Nanobody substitutions against a Mucor CSN8/PSMD8/EIF3K domain-containing protein

The surface this nanobody covers is largely helical, with aliphatic side chains and small polar residues lying beside a pair of lysines. It belongs to a CSN8/PSMD8/EIF3K domain-containing protein from Mucor. All structures and binding changes described here are computational predictions, not experimental observations.

Target sequence: MQKRVKFKSFAYMATEFSVKDYTSANVYYTTLNIVFECCYNENLIKATQRITCLDTNTHEYRFVKQLTKAISSENSLLFFQLYHHNPYPAFRSVMDHYTDRIRIQAIARMRKAYLSASISWVGKWLDITHDNNAVLSELNRLVKPSCIKNVDYERQLVYFSKR

Starting nanobody: QVQLVESGGGLVQAGGSLRLSCVVSGSISSNHLMGWYRQAPGKQRELVAAITSVGRASYVDSVKGRFTISKDNAKKTVYLQMNSLKPEDTADYFCNLLDFDSPGGNVWGQGTQVTVSS

A model of the two together, with the target as the first chain:
């Protein structure tokens, strides 16, 4: 299946700088567009502009506000919490386009903070629980081999290269 | 009660520079996004630049390379350095705070006028 989400005219329909339209269908498409800007286009500017112009108190709106928080703060834990408890399958499908980016950011932050970490701790930040081999496989896929110094299999630790 | 006070606007010739300041008073969370918006007469308010709580800046294409957003956490101040100003930059400039951890966390300043003469 192609990665590009098919948004005929509706995702980019003429969105005005207006805060008055909050019908159920309008809320859904407006918030889906924000998810798209955050995760597919990676355009926090556009996402933020739409959030600050639309001040509605719906669970969809609260979700995209928290999603924007997670992405702007590079918070992988919050991102995956939202991923697993999102209001619609379409939102999760768009968020799938960002999972590698948020994981790479999390690994970069761990490399700055730690000389080593347990494999399960790394897995927590990558949303891979109870499968240390899957964590190692994902590390190998997402970062260059030079980023990882070695793995201590007896202690279940990953050692990071500092450069 | 969070309040935003902008300053630094004025009249400047094309090609000139201005530095806008936005001072935040009150208590804000560490999870916020601050931005500068502008509104020209008869036009809708548009986001110009934003800065995250970790200091990452983003810009609209029309100001990239000319404008710089920055923050001083100790002074609770956000700046917009505007260089190579053009007449089309003429607008009211507004500071915005989006506090992700507060239900009423979308706060606007009163604005500061920037006029760029040709």
């Amino acid at each position: 299946m192609q990665k590009r989400v098919k948004f005929k005219s509706f995702a980019y329909m003429a969105t005005e700088f207006s805060v008055k339209d909050y019908t159920s269908a309008n809320v859904y498409y407006t918030t889906l567009n924000i998810v798209f800007e955050c995760c597919y286009n990676e355009n926090l500017i556009k996402a933020t502009q739409r959030i600050t112009c639309l001040d509605t108190n719906t669970h969809e709106y609260r979700f995209v506000k928290q999603l924007t928080k997670a992405i702007s703060s590079e918070n992988s834990l919050l991102f995956f919490q939202l991923y697993h408890h999102n209001p619609y399958p379409a939102f999760r499908s768009v968020m799938d386009h960002y999972t590698d980016r948020i994981r790479i950011q999390a690994i970069a932050r761990m490399r700055k903070a730690y000389l080593s970490a347990s494999i399960s701790w790394v897995g927590k930040w990558l949303d891979i629980t109870h499968d240390n081999n899957a964590v190692l496989s994902e590390l190998n896929r997402l970062v260059k081999p030079s980023c990882i110094k070695n793995v201590d299999y007896e202690r279940q630790l990953v050692y990071f290269s500092k450069r | 009660q969070v309040q935003l006070v902008e300053s630094g606007g004025g009249l400047v010739q094309a090609g000139g520079s201005l530095r806008l300041s936005c001072v935040v008073s009150g208590s804000i969370s560490s999870n916020h996004l601050m931005g500068w918006y502008r509104q020209a007469p008869g036009k809708q308010r548009e986001l110009v630049a934003a800065i995250t709580s970790v200091g990452r800046a983003s810009y609209v294409d029309s100001v990239k390379g000319r404008f710089t957003i920055s923050k001083d956490n100790a002074k609770k101040t956000v700046y917009l350095q505007m260089n190579s100003l053009k007449p089309e930059d003429t607008a009211d400039y507004f500071c915005n705070l989006l506090d992700f951890d507060s239900p009423g966390g979308n706060v606007w300043g009163q604005g500061t006028q920037v006029t760029v003469s040709s």

Residues are numbered sequentially along each chain, not by an antibody scheme. At the start, binder residues L33, Y37, L47, S58, L98 and N106 cover the target's helical stretch from I45 to T52. The binder's N31, T52, R56 and CDR3 segment F100 to S102 face the target's stretch from K65 to S72. Each round modifies the template, meaning the best design so far, and is compared with it.

Round 1. Upon N31S/L98D/F100L, the complex is predicted to form far less readily, and no reliable binding arrangement emerges. In the template, CDR1 residue N31 rests against target K69, while in CDR3, L98 meets target I51 and T52 and the F100 ring lies against target K65, T68 and K69. Putting a charge on a nonpolar contact and removing the ring could both be costly, but their effects cannot be separated.

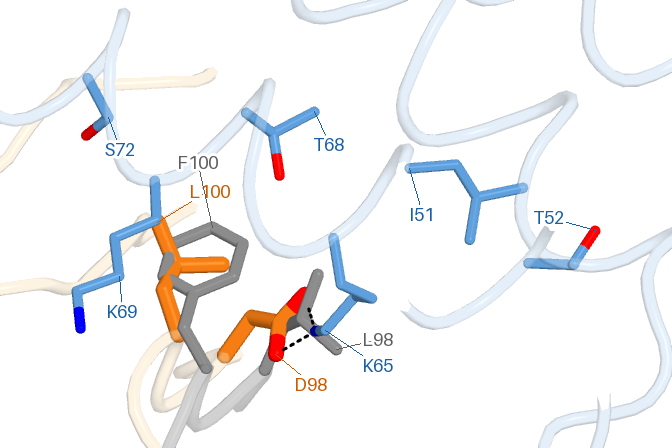
F100L and L98D near target I51, T52, K65, T68 and K69, with old side chains gray, new ones orange and target residues blue. Dashes in these pictures mark polar contacts in a single prediction; the text follows the consensus of the predictions, so the two can differ.

Round 2. After L98E/F100Y, the predicted affinity is far lower, again without a dependable pose. Tyrosine keeps the ring that faces the target's lysines, whereas glutamate brings a carboxylate to the leucine's place beside target I51 and T52. The charge is the likelier problem, though this pair does not isolate it.

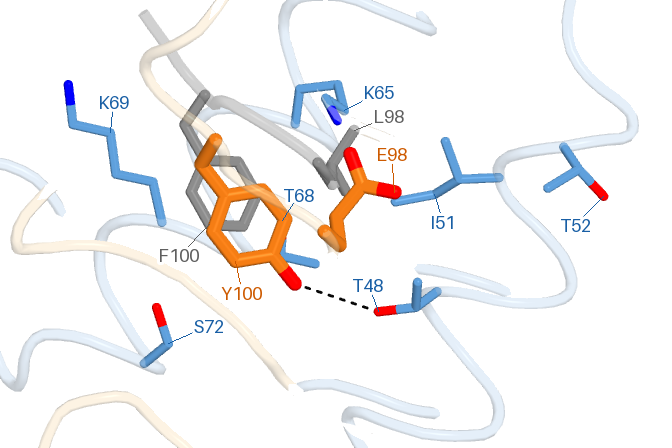
F100Y and L98E near target I51, T52, K65, T68 and K69.

Round 3. A50G/Y59A/L98V may render the binder far less potent than the template, and its position on the target becomes uncertain. CDR2 residues A50 and Y59 only graze target I45, while L98 sits against target I51 and T52. Every substitution shortens a side chain, which could weaken the interface or the nanobody's own packing.

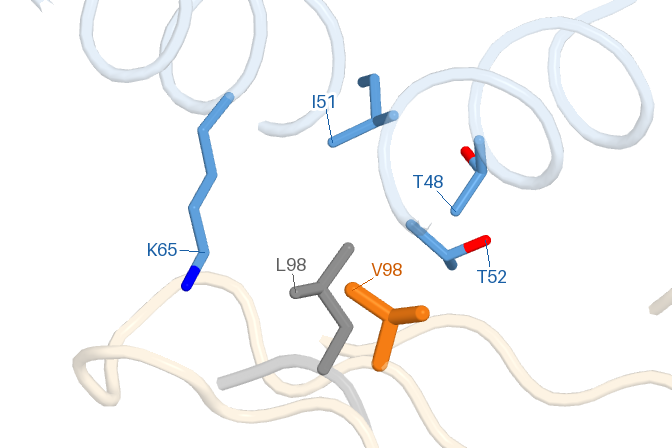
L98V near target T48, I51, T52 and K65.

Round 4. With D101Y, binding is predicted to be far looser. The CDR3 aspartate forms a salt bridge with target K69 in the template, and the variant has no well-defined pose. Since this substitution stands alone, it suggests that a bulky neutral ring cannot replace the charge pair.

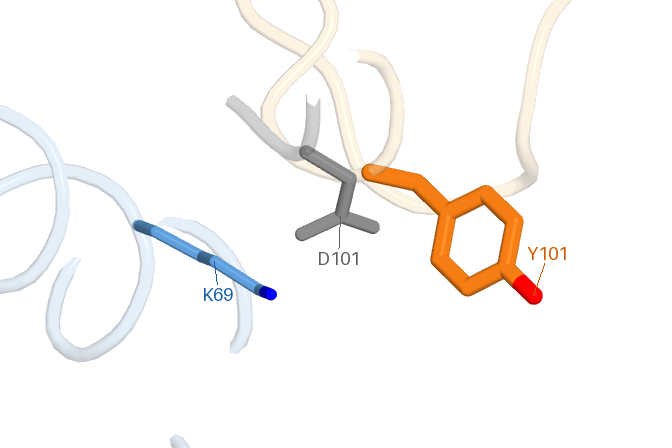
D101Y beside target K69.

Round 5. Upon N31A/L98D/S102G, the modelled complex forms less readily. Binder A31 still touches target K69 and D98 finds a salt bridge with target K65, but G102 lacks the serine's backbone hydrogen bond to that lysine. The binder shifts, gaining contacts through A50, S53 and D101 while losing the hydrogen bonds from Y37 to target T52 and from the L47 backbone to target Q49. Binder F100 also leaves target K65. The new charge pair apparently does not repay these losses.

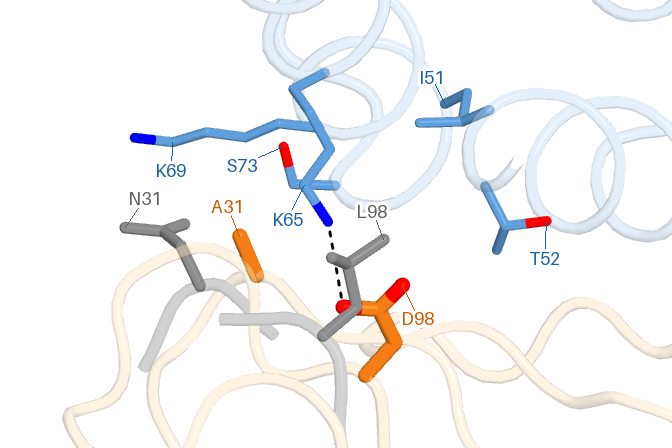
L98D and N31A near target I51, T52, K65 and K69.

Round 6. After D99Y/F100S/S102D, the computed affinity is far lower, and the binder cannot be placed with confidence. In the template, CDR3 residues D99, F100 and S102 all reach target K65, through a glancing contact, ring packing and a backbone hydrogen bond respectively. Serine offers little of the ring's surface, a plausible cause, although the other substitutions may also disturb the loop.

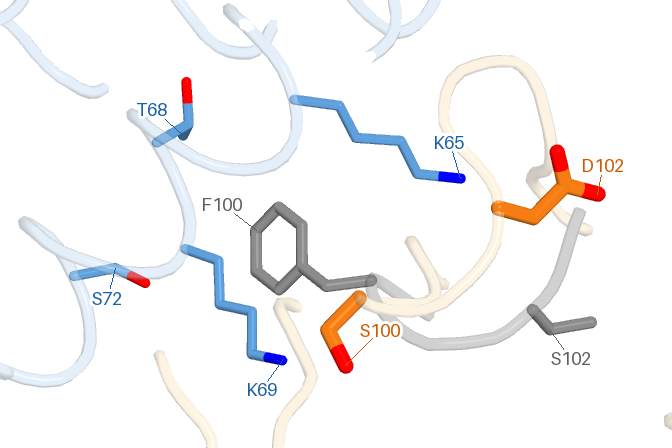
F100S and S102D laid onto the template's pose, near target K65, T68, K69 and S72.

Round 7. P103D may leave the binder about as potent as the template, which is retained. Neither proline nor aspartate makes a lasting target contact at this CDR3 position, which probably explains why such different side chains are tolerated.

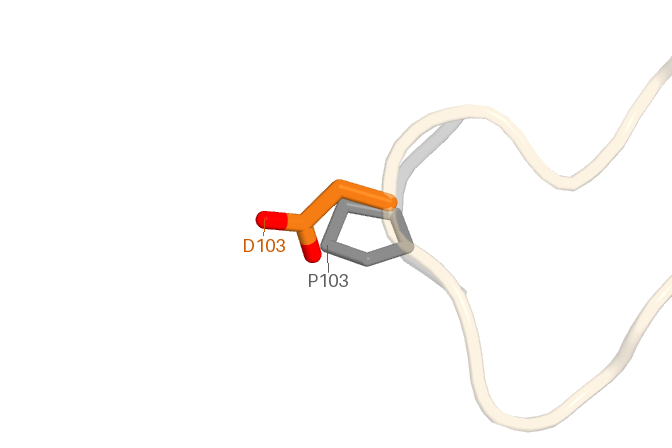
P103D, with no target residue close enough to be drawn.

Round 8. With A50P/T52S/R56P, the binder is likely far looser, and no trustworthy pose is found. In the template's CDR2, A50 brushes target I45, T52 rests on target S72, and R56 hydrogen-bonds to the backbone of that serine. The prolines restrict the backbone and remove amide hydrogens, so CDR2 may be distorted as well as deprived of the arginine's bond.

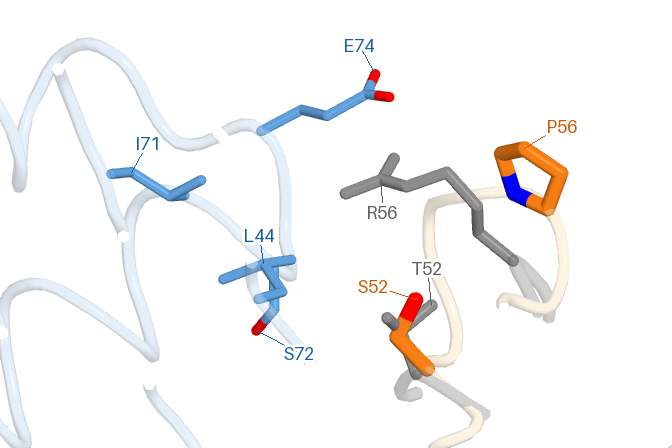
R56P and T52S laid onto the template's pose, near target L44, I71, S72 and E74.

Round 9. Upon F100Y, the complex is predicted to form more readily, and this variant becomes the template. Like phenylalanine, tyrosine lies against target K65, T68 and K69 and makes a backbone hydrogen bond to target Q66. Either ring suits the long hydrocarbon stems of lysines, but the unchanged contacts do not explain the gain. The result does point to L98E as the liability in round 2.

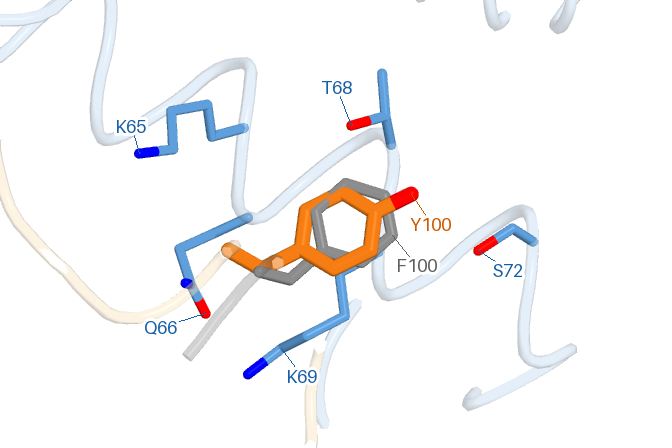
F100Y with target K65, Q66, T68, K69 and S72.

Round 10. After L33I/S58N, the predicted affinity is higher, and both substitutions are carried forward. In CDR1, I33 keeps the leucine's contact with target T48 and also reaches target L44, a good match for a branched aliphatic side chain. In CDR2, N58 touches target I45 as the serine did. Nearby, binder V54 now meets target S73 and E74, and binder R56 forms a salt bridge with that glutamate. The wider interface may account for the gain, but neither substitution can be credited alone.

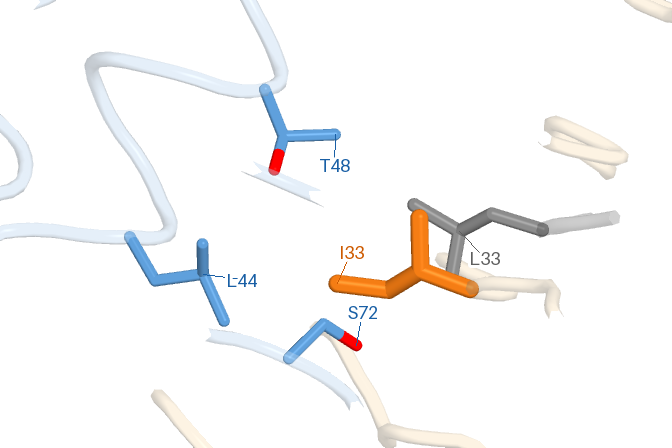
L33I with target L44, T48 and S72.

Round 11. R56L/Y59W/D99N may make the binder far less potent than the template, and it no longer settles convincingly on the target. Leucine cannot sustain the salt bridge from R56 to target E74. Binder Y59 and D99 have only marginal contacts, with target I45 and K65 respectively, so the lost charge pair is a reasonable but unproven explanation.

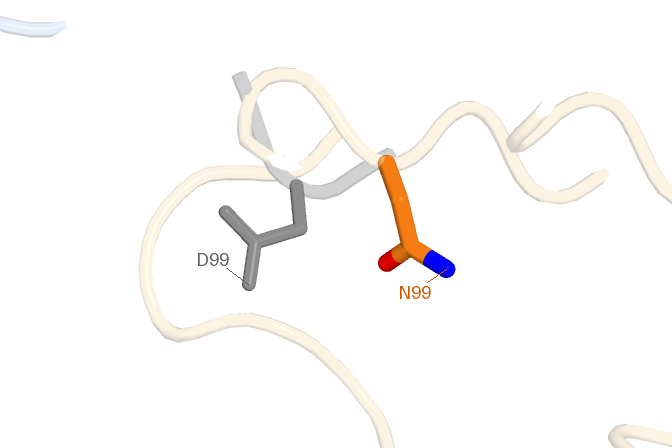
D99N, with no target residue close enough to be drawn.

Round 12. With Y59W alone, binding is predicted to be looser. Tryptophan merely skims target I45, as tyrosine does. Binder N96 gains a contact with target T52, but binder I33 loses target L44 and binder V54 loses target S73 and E74. The larger ring seems to unsettle the contacts gained in round 10, and may have contributed to the larger drop in round 11.

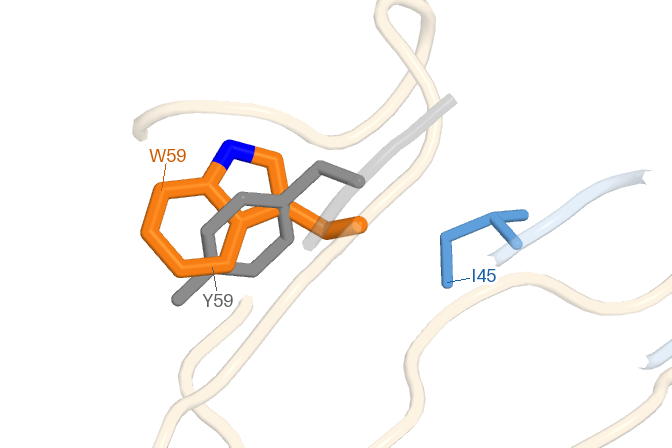
Y59W beside target I45.

Round 13. Upon V54I, the modelled complex forms more readily, and the substitution joins the template. This CDR2 position lies against target S73 and E74 both before and after, where the helix gives way to a loop. Isoleucine keeps the valine's branching and adds a carbon, so it may fit the same surface more closely.

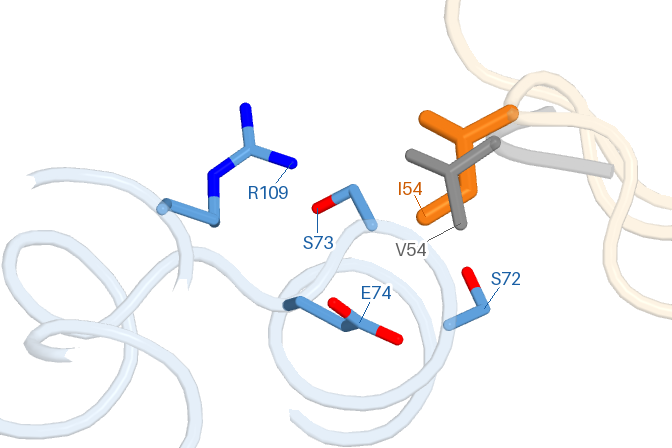
V54I with target S72, S73, E74 and R109.

Round 14. After L98Y, the predicted affinity is about the same, and the template keeps its leucine. Tyrosine preserves the contact with target T52 and extends to target T48. Binder I33 and A50 gain packing against target I45, and binder Y100 hydrogen-bonds to target T48. However, framework residue L47 loses its contacts with target T48 and Q49, including the backbone hydrogen bond. The gains and losses appear to cancel.

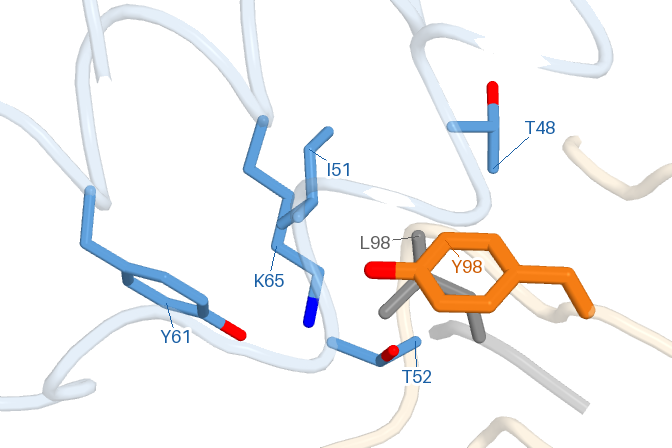
L98Y with target T48, I51, T52, Y61 and K65.

Round 15. L98D may render the binder far less potent than the template, with no credible pose. Here the replacement of the leucine against target T52 is isolated. Aspartate probably offers too little nonpolar surface and is costly to shield from water. Even in round 5, where it reaches target K65, the design is predicted to bind more weakly.

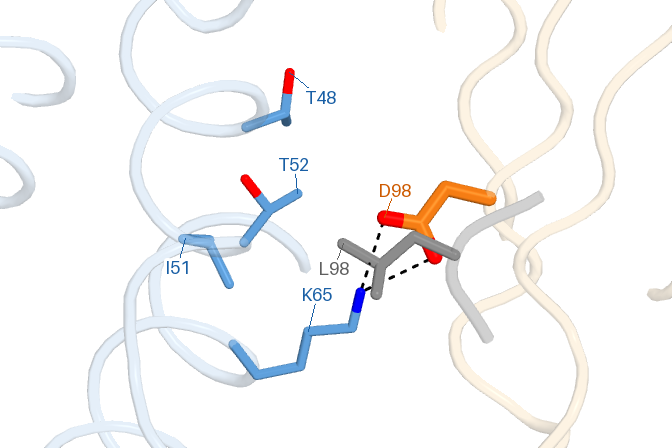
L98D near target T48, I51, T52 and K65.

Round 16. With D101R, the binder is likely far looser, and its placement is unresolved. The substitution removes the salt bridge to target K69 and sets a positive charge near that lysine. Together with D101Y, this suggests that the position needs a negative charge, a compact side chain, or both.

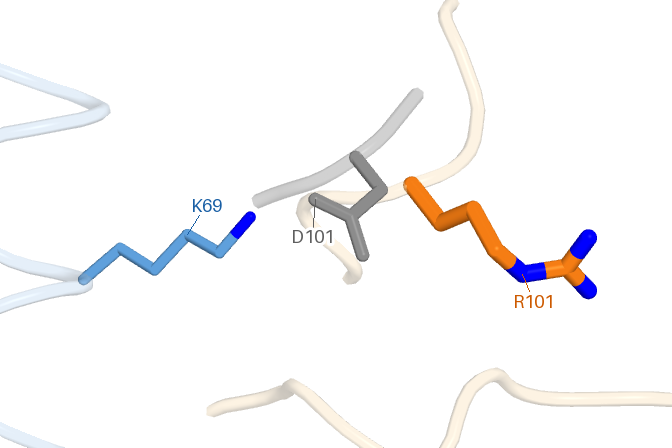
D101R laid onto the template's pose, beside target K69.

Round 17. Upon Y100A/G104T, the complex is predicted to form far less readily and lacks a reliable geometry. In this template, Y100 lies against target K65, T68, K69 and S72, hydrogen-bonding to that serine and, through its backbone, to target Q66. Binder G104, also in CDR3, makes a backbone hydrogen bond to target K65. Alanine removes the ring, while threonine may constrain the loop, and either could contribute.

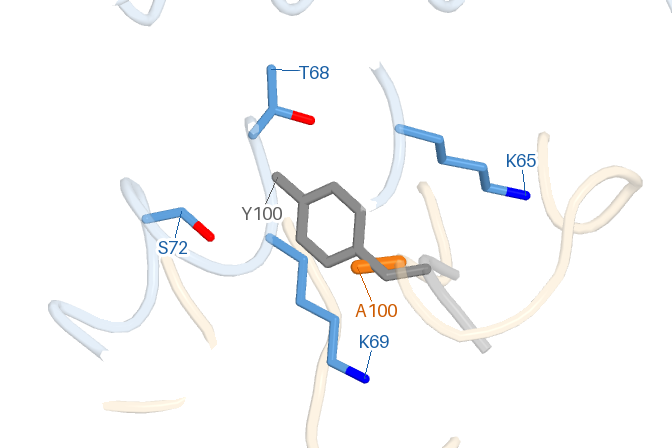
Y100A laid onto the template's pose, near target K65, T68, K69 and S72.

Round 18. After S30R/Y100F/G104D, the predicted affinity is higher, and the variant becomes the template. CDR1 position 30 has no persistent target contact before or after. Binder F100 keeps the packing against target K65, T68 and K69 but gives up the tyrosine's hydrogen bonds and its contact with target S72, which binder I33 now reaches. Backbone bonds to target K65 disappear at binder positions 99, 102 and 104, and D104 has no stable partner. These contacts do not explain the gain, and no single substitution can be credited with it.

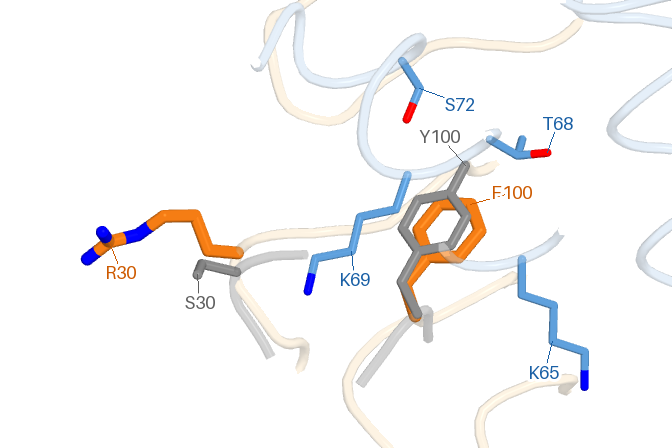
Y100F and S30R with target K65, T68, K69 and S72.

The best design overall is the round 18 variant, which carries S30R/L33I/V54I/S58N/G104D and has the original phenylalanine back at position 100. It is predicted to bind far better than the start, with a confidently modelled interface.

Final nanobody: QVQLVESGGGLVQAGGSLRLSCVVSGSISRNHIMGWYRQAPGKQRELVAAITSIGRANYVDSVKGRFTISKDNAKKTVYLQMNSLKPEDTADYFCNLLDFDSPDGNVWGQGTQVTVSS

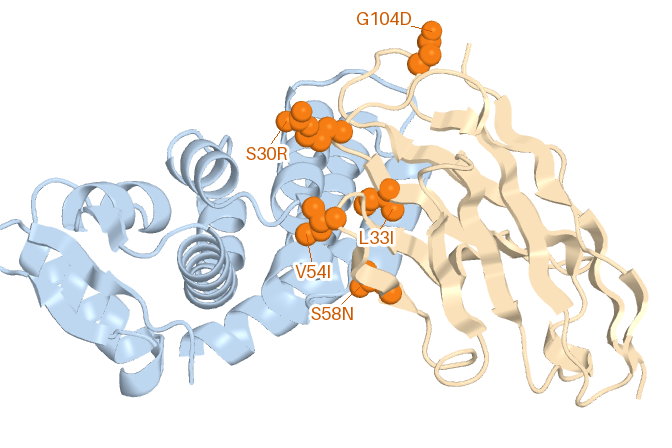
The final complex, with the target pale blue, the binder pale orange and side chains that differ from the start shown as orange spheres.

Along the target's L44 to T52 stretch, the predictions favor nonpolar coverage supported by hydrogen bonds. Binder I33, L47 and L98 supply the nonpolar surface, N58 lies against target L44 and I45, and Y37 and N106 hydrogen-bond to target T52. Position 98 does best with leucine or tyrosine, and every variant with an acid there is predicted to bind more weakly.

At target K65, T68 and K69, the predictions favor an aromatic ring at binder position 100, with D101 beside it to pair with K69. Both phenylalanine and tyrosine serve, whereas smaller residues appear only in combinations that fare poorly. At target S73 and E74, they favor binder I54 for packing and R56 for the salt bridge.

The predictions argue against tyrosine or arginine at binder position 101, tryptophan at 59 and, less certainly, prolines in CDR2. Binder positions 30, 103 and 104 lack lasting target contacts in the variants that carry a charge there, and appear to offer the most room for variation.